Biochemist: A tyrosine sits on a strand of our target, with helices and a loop nearby. The protein is a MarR family EPS-associated transcriptional regulator from Ahniella affigens, possibly just one domain, and the binder is a nanobody.

The target sequence: MPSSRPQSNRSNGHMARRAPKGGSVPRRQSGNLTSPAEQLRDAELQVLRLIEQEPALRQRDIAERLQLSLGKANYCIRALIELGWLAVQPIRNAANKLSYRYLLTAAGRNQRARAASVFLERKRREFQTLSAEIAELEHELARLTKEHP

The starting nanobody: QVQLQESGGGLVMTGGSLRLSCAVSGRSLDEFAVAWFRQAPGKEREFVSGMIAFTGITYSADSVKDRFTISRDKTKNTVYLQMNSLKPEDTAVYYCAAISWVSGDFDPNANDYDYWGQGTQVTVSS

Here is the predicted structure of the unmutated complex.
Amino acid sequence: MPSSRPQSNRSNGHMARRAPKGGSVPRRQSGNLTSPAEQLRDAELQVLRLIEQEPALRQRDIAERLQLSLGKANYCIRALIELGWLAVQPIRNAANKLSYRYLLTAAGRNQRARAASVFLERKRREFQTLSAEIAELEHELARLTKEHP
Amino acid sequence: QVQLQESGGGLVMTGGSLRLSCAVSGRSLDEFAVAWFRQAPGKEREFVSGMIAFTGITYSADSVKDRFTISRDKTKNTVYLQMNSLKPEDTAVYYCAAISWVSGDFDPNANDYDYWGQGTQVTVSS
Repeated sequence: MPSSRPQSNRSNGHMARRAPKGGSVPRRQSGNLTSPAEQLRDAELQVLRLIEQEPALRQRDIAERLQLSLGKANYCIRALIELGWLAVQPIRNAANKLSYRYLLTAAGRNQRARAASVFLERKRREFQTLSAEIAELEHELARLTKEHP
Repeated sequence: QVQLQESGGGLVMTGGSLRLSCAVSGRSLDEFAVAWFRQAPGKEREFVSGMIAFTGITYSADSVKDRFTISRDKTKNTVYLQMNSLKPEDTAVYYCAAISWVSGDFDPNANDYDYWGQGTQVTVSS
């Protein structure tokens, strides 16, 4: 269901539209109630959180902290910039060196609580699934122990 | 397999204009900072102008910032250098170069760029 999201006029979603399949980007479910934050992957949410806490980190530092490849960190940062939640601030050094930092935009700050809520809810679902699996195994063991004393 | 191909050089009179193109193949332009360098006979290669292609943020040497403008077309995976008000001292071979901007800080000097084009000659006559 391509490019049906209005948040990004660049849609790569639109422009971002991922032409085919596959590669385009986030997987999807019923999109009617999905916000942009709900479509982000865990890595993108963790990158956003880390940049808010430590805005001076470079992409290499972000990749190391989150145990991502440099390319994956770059992709996550570009995705957040494309959403309009991060901006790049160039910083000039002596000798014409170019440095840069990542800054949350007003839009990024406004979406930060929603992004944190999405991440928390994903973790709660994972916990519930694991809890159910553990309970099922405990029940199975109890049954086997009763049958084979 | 990243390759850079410059074009657009040539002979032009003082005061004239040229537009150089740097076509990038093999990977998306969005992964790179792309810069133009030039080397005049008997001189060291020097930085001219560059940009972080994804964001559109540009930077230029002071000597050309009023006359040269860098831009890009993402659909053609190409970076351009519009050179106006050309002077004889702009005569040089112009190279484009690319470096992944994931690396953080980079030096515009030649040793920091990973990929280089073959160069295109610009000659400005009196």

Structural biologist: None of these binders has been made or assayed; structures and binding effects alike are predictions. Numbering runs sequentially along each chain, without an antibody scheme. Each candidate is built on the best design so far, the parent, and succeeds it only by doing better.

Biochemist: Does the p.Thr55Val/p.Ala110Pro variant bind more tightly than the starting design?

Structural biologist: Yes, it's predicted to. The start has no reliable placement, whereas now Val55 in CDR2 rests against target Ile81 and Val88. Swapping a hydroxyl for a methyl plausibly suits that nonpolar patch. Pro110 in CDR3 makes no lasting contact but could stiffen the loop, so neither gets sole credit. Both carry forward.

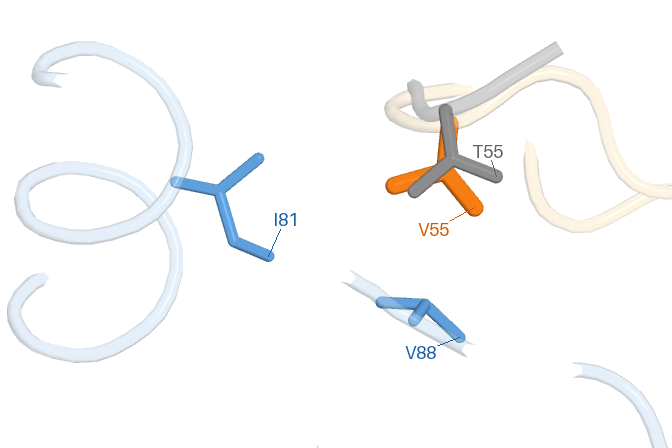
p.Thr55Val beside target Ile81 and Val88, with the old side chain gray, the new one orange and target residues blue. These views use one predicted model apiece and draw its polar contacts as dashes; the text counts only contacts that most of the models share.

Biochemist: What's the verdict on p.Asp30Ser/p.Val102Ala?

Structural biologist: Neutral, with predicted binding about unchanged. In CDR1, Ser30 only grazes target Arg78, where aspartate nestled. In CDR3, Ala102 keeps valine's contact with target Leu70 and adds Asn74. The binder shifts, its Asp105 gaining a salt bridge to target Arg58 as its Trp101 leaves Gln59. Gains and losses may cancel.

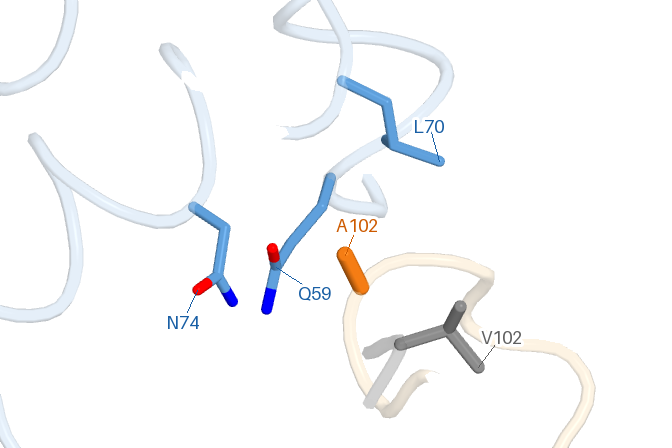
p.Val102Ala near target Gln59, Leu70 and Asn74, with the old binder superposed on the new pose.

Biochemist: Estimate whether p.Asp30Ser/p.Val102Ala/p.Asn109Asp improves, impairs or maintains binding.

Structural biologist: Likely maintains, by prediction. Ser30 again skims target Arg78, while the repositioned Ala102 meets Gln59, Leu70 and Asn74. Binder position 109 has no persistent contact as either residue, which may be why adding the charge matters little.

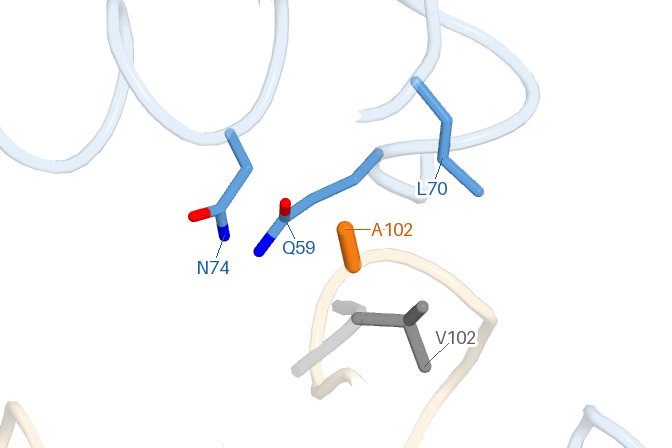
p.Val102Ala with target Gln59, Leu70 and Asn74, the old binder overlaid on the new pose.

Biochemist: How would you describe the impact of p.Phe54Asn/p.Gly104Asp?

Structural biologist: Strongly negative in the model, with no dependable pose left. The parent's Phe54 lies against Arg78, Ile81 and Glu82 on a target helix, a surface asparagine would cover poorly. Its Gly104 brushes target Arg58 and Tyr100, where aspartate could restrict the loop. Either might be responsible.

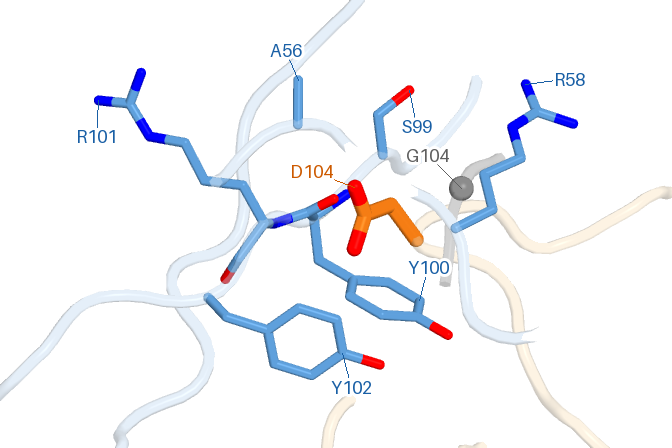
p.Gly104Asp laid onto the parent's pose, near target Arg58, Ser99, Tyr100 and Tyr102.

Biochemist: Does p.Asp30Ser/p.Ser103Tyr/p.Gly104Val bind more tightly than the parent?

Structural biologist: No, less tightly by prediction, and its placement becomes uncertain. Binder Ser103 and Gly104 only skirt target Arg58, so bulky neighbours there may disturb CDR3. Ser30 was tolerated earlier, which points toward the other two.

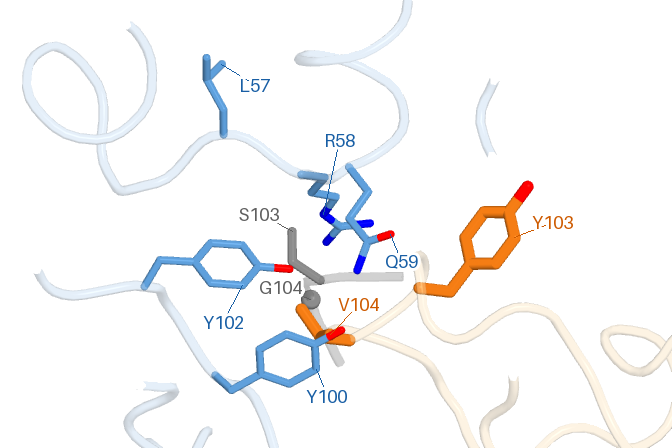
p.Ser103Tyr/p.Gly104Val on the parent's pose, near target Arg58, Gln59 and Tyr100.

Biochemist: Your verdict on p.Ile57Trp/p.Ser103Leu/p.Pro108Tyr?

Structural biologist: Unfavourable, with weaker predicted binding. Trp57 keeps isoleucine's contacts with target Val88 and Pro90 and adds Leu98 and Tyr100. Leu103 makes only glancing contacts, and Tyr108 trades a faint touch on target Lys97 for Asn96. The pose moves and binder Trp101 loses target Gln59, but the contacts don't clearly explain the decline.

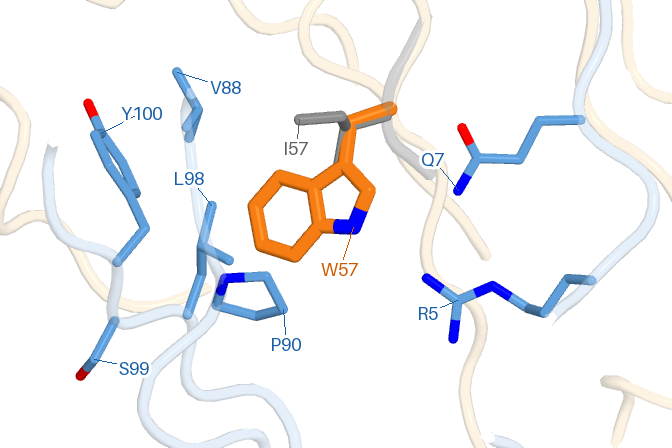
p.Ile57Trp near target Val88, Pro90, Leu98 and Tyr100, with the old binder superposed on the new pose.

Biochemist: Would p.Ile52Thr/p.Phe54Tyr/p.Phe106Trp improve, impair or maintain binding?

Structural biologist: It's predicted to impair it severely, and no convincing pose emerges. The parent's Ile52 leans on target Tyr100, and its Phe106 both touches Leu98 and hydrogen-bonds to it backbone to backbone. Threonine offers less nonpolar surface, tryptophan needs more room, and Tyr54 brings a hydroxyl to the helix contact. I can't separate those effects.

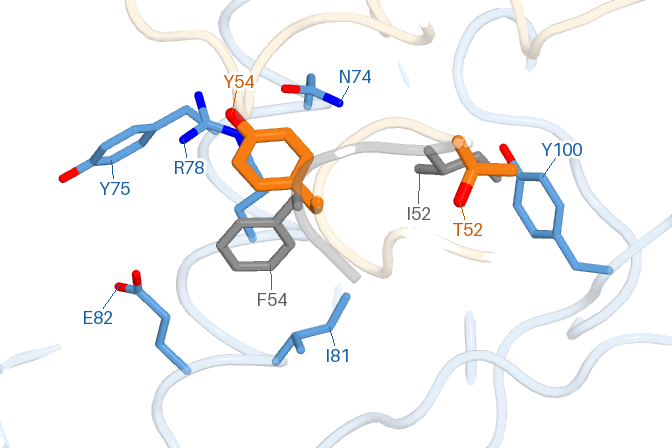
p.Phe54Tyr/p.Ile52Thr on the parent's pose, near target Arg78, Ile81, Glu82 and Tyr100.

Biochemist: What impact do you expect from p.Ile52Met/p.Asp105Ser?

Structural biologist: Negative, most likely, and the modelled pose is unreliable. The parent's Asp105 touches target Lys97 and hydrogen-bonds to Ser99; serine is shorter and uncharged. Methionine stays nonpolar, but may fit target Tyr100 less snugly than branched isoleucine.

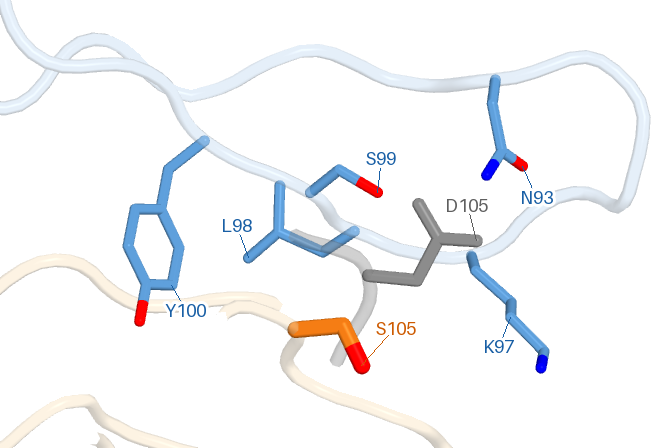
p.Asp105Ser near target Lys97, Leu98, Ser99 and Tyr100.

Biochemist: Is p.Thr58Ile/p.Tyr59Val/p.Trp101Ile a tighter binder than the parent?

Structural biologist: No, it's predicted to be much weaker, with no settled placement. Binder Thr58 hardly reaches target Leu98, but Tyr59 covers Asn96 and Leu98 and hydrogen-bonds to the Asn96 backbone. Binder Trp101 spans target Gln59, Arg78, Tyr100 and Tyr102. Smaller aliphatic side chains probably can't replace those rings.

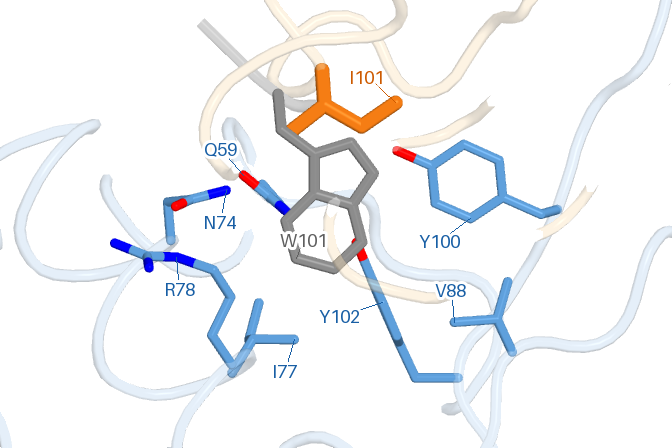
p.Trp101Ile among target Gln59, Arg78, Tyr100 and Tyr102.

Biochemist: And the verdict on p.Gly104Asn/p.Asp105Glu/p.Pro108Met?

Structural biologist: Neutral; computed binding is about the same. Asn104 hydrogen-bonds to target Gln59, Tyr100 and Tyr102, so a side chain can fit there. Glu105 forms a salt bridge with target Lys97 in place of the Ser99 hydrogen bond, and Met108 pairs backbones with Asn96. Binder Trp101 loses target Gln59 and Tyr102, perhaps offsetting these gains.

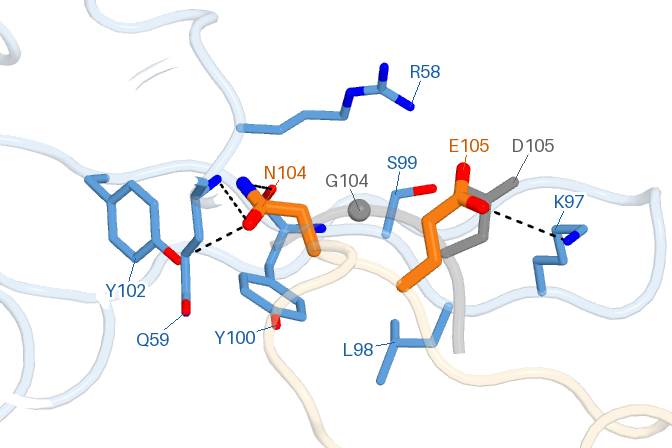
p.Gly104Asn/p.Asp105Glu with target Gln59, Lys97, Tyr100 and Tyr102.

Biochemist: Estimate what p.Ile57Val/p.Ser103Tyr/p.Gly104Val does to binding.

Structural biologist: Likely impairs it heavily; the prediction finds no trustworthy pose. Val57 shortens the side chain facing target Val88 and Pro90. Tyr103 and Val104 have now accompanied a lost pose twice, so I suspect that pair near target Arg58.

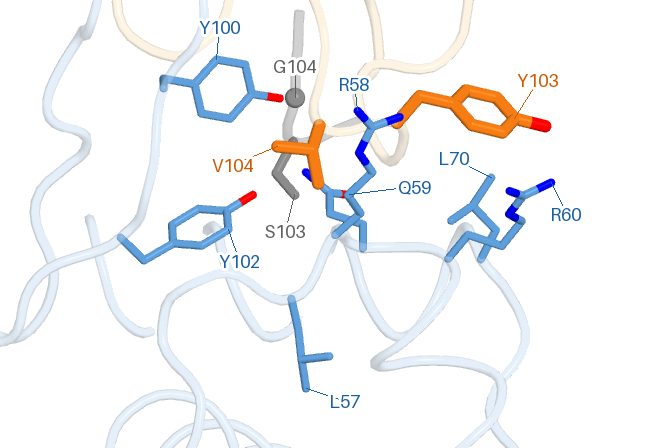
p.Ser103Tyr/p.Gly104Val on the parent's pose, near target Arg58, Arg60, Leu70 and Tyr100.

Biochemist: How would you describe the effect of p.Ile52Asp/p.Ser103Ile/p.Asp105Trp?

Structural biologist: Very negative by prediction, with the placement unresolved. Asp52 puts a charge where isoleucine met target Tyr100, and burying charge is costly. Ile103 and Trp105 swap small polar residues for bulky nonpolar ones near target Arg58 and Lys97. Any could contribute.

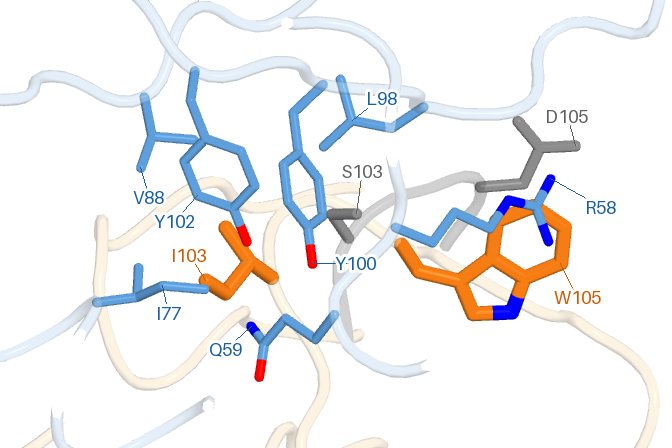
p.Ser103Ile/p.Asp105Trp on the parent's pose, near target Arg58, Leu98 and Tyr100.

Biochemist: Does p.Ser103Leu/p.Gly104Val/p.Phe106Asp bind more tightly?

Structural biologist: No, less tightly in the model. In a shifted pose, Leu103 reaches target Leu70 and makes a backbone hydrogen bond to Arg60, while Val104 meets Leu98. Asp106 bonds to target Ser99, which binder Asp105 releases, and phenylalanine's backbone pairing with Leu98 disappears. That lost pairing may outweigh the additions.

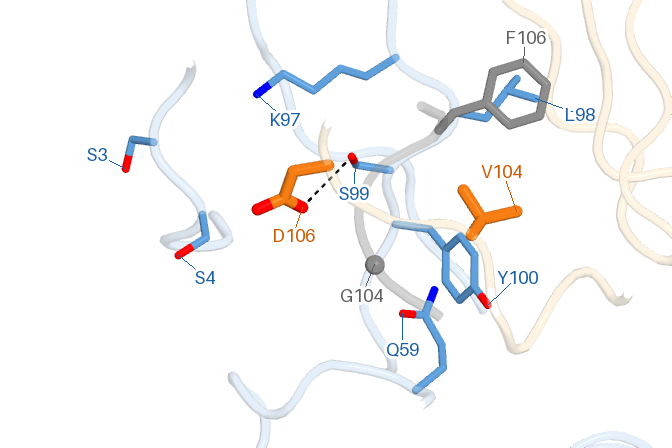
p.Phe106Asp/p.Gly104Val near target Leu98, Ser99 and Tyr100, with the old binder overlaid on the new pose.

Biochemist: What's the verdict on p.Gly104Ser/p.Pro108Glu?

Structural biologist: Unfavourable, with binding expected to weaken. Ser104, like glycine, only brushes target Arg58 and Tyr100, and Glu108 grazes Ala95 and Asn96. Binder Asp105 exchanges its bond to target Ser99 for a salt bridge with Arg58. Binder Phe106 loses its backbone bond to target Leu98, again suggesting that pairing matters.

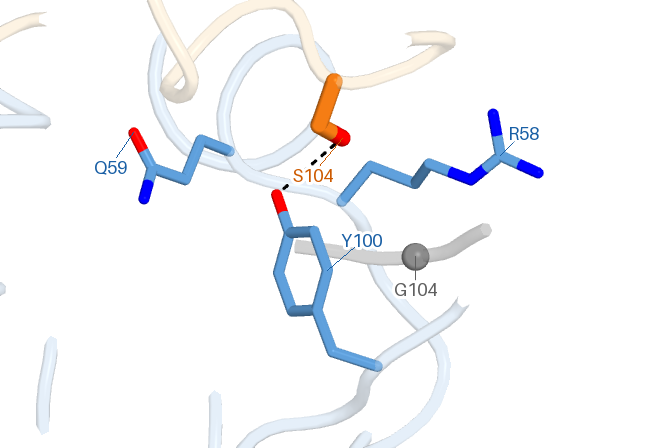
p.Gly104Ser near target Arg58, Gln59 and Tyr100, with the old binder superposed on the new pose.

Biochemist: Would p.Val102Ala/p.Phe106Asn/p.Pro108Ile improve, impair or maintain binding?

Structural biologist: Likely improves it, by a large predicted margin. The pose shifts, and Ile108 takes over both the side-chain contact and the backbone pairing with target Leu98. Asn106 lies against target Tyr100 and hydrogen-bonds to its backbone, while Ala102 touches Leu70 and Asn74. Unlike proline, isoleucine has a backbone NH to donate, which may help CDR3 align with the target chain. Ala102 appeared in neutral candidates, so I suspect the other two, though neither is isolated. All three enter the new parent.

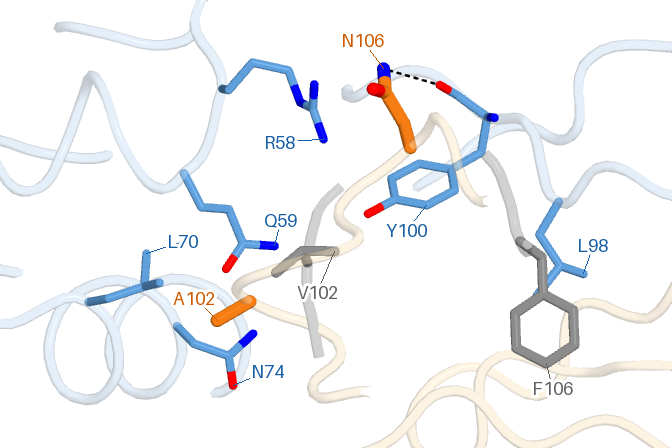
p.Val102Ala/p.Phe106Asn with target Leu70, Asn74, Leu98 and Tyr100.

Biochemist: What impact would p.Gly50Glu/p.Phe54Arg/p.Asn106Pro have?

Structural biologist: A sharply negative one, by prediction, leaving no credible pose. Glu50 adds bulk and charge where glycine skimmed target Leu98. Arg54 could be repelled by target Arg78, and Pro106 can't donate asparagine's hydrogen bond to the Tyr100 backbone.

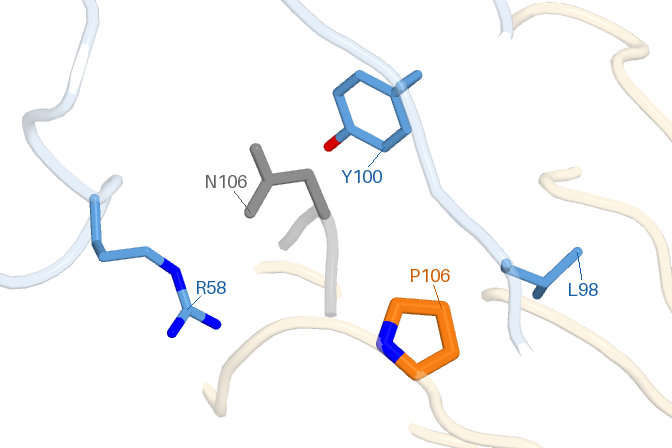
p.Asn106Pro on the parent's pose, near target Arg58, Leu98 and Tyr100.

Biochemist: Does p.Ala53Gly/p.Ile57Val/p.Asp105Gly bind more tightly than the parent?

Structural biologist: Yes, more tightly as modelled. Position 53 has no stable contact either way, and Val57 keeps target Val88 and Pro90 while releasing Tyr100. Gly105 gives up aspartate's salt bridge to target Arg58 and several hydrogen bonds, retaining only its backbone bond to Tyr100. Elsewhere, binder Asp30 gains a backbone bond to target Arg78, Phe47 reaches Lys97 and Tyr59 reaches Pro90, while Trp101 leaves Arg78. The contacts alone don't explain the gain; glycine may let the loops settle. All three are kept.

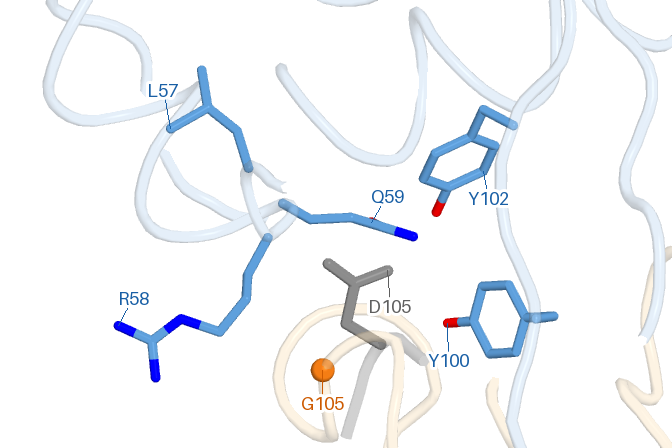
p.Asp105Gly near target Arg58, Gln59, Tyr100 and Tyr102.

Biochemist: Which design comes out best overall?

Structural biologist: That last one, carrying p.Ala53Gly/p.Thr55Val/p.Ile57Val/p.Val102Ala/p.Asp105Gly/p.Phe106Asn/p.Pro108Ile/p.Ala110Pro. Its predicted binding far exceeds the start's, and its interface is modelled with confidence.

The final sequence: QVQLQESGGGLVMTGGSLRLSCAVSGRSLDEFAVAWFRQAPGKEREFVSGMIGFVGVTYSADSVKDRFTISRDKTKNTVYLQMNSLKPEDTAVYYCAAISWASGGNDINPNDYDYWGQGTQVTVSS

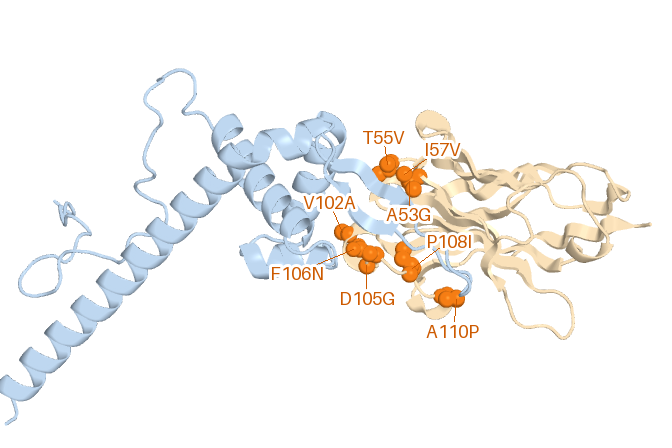
The whole final complex, target pale blue and binder pale orange, with side chains that differ from the start as orange spheres.

Biochemist: So what does this target want from a binder?

Structural biologist: The predictions favour a CDR3 that hydrogen-bonds along the target's backbone. Binder Asn106 and Ile108 pair with target Tyr100 and Leu98, supported by Gly105. Binder Asp107 forms a salt bridge with target Lys97 and bonds to Ser99, while Trp101 covers Ile77 and Ile81, and small Ala102 fits beside Leu70 and Asn74.

In CDR2 they favour nonpolar side chains: Ile52 against target Tyr100, Phe54 across Arg78, Ile81 and Glu82, and valines at 55 and 57 around Val88. Binder Tyr59 lies along target Pro90 to Arg92. From the framework, Phe47 meets target Asn96 to Leu98, and Asp62 pairs with the charge of Arg92.

Every candidate replacing binder Ile52, Phe54, Tyr59 or Trp101 fares worse, as does every one with a bulky residue at 103 or valine at 104. Those replacements all come in combinations, so individual blame is uncertain. Still, the predictions favour avoiding them, and preserving the backbone pairing with target Leu98 ahead of simply adding contacts.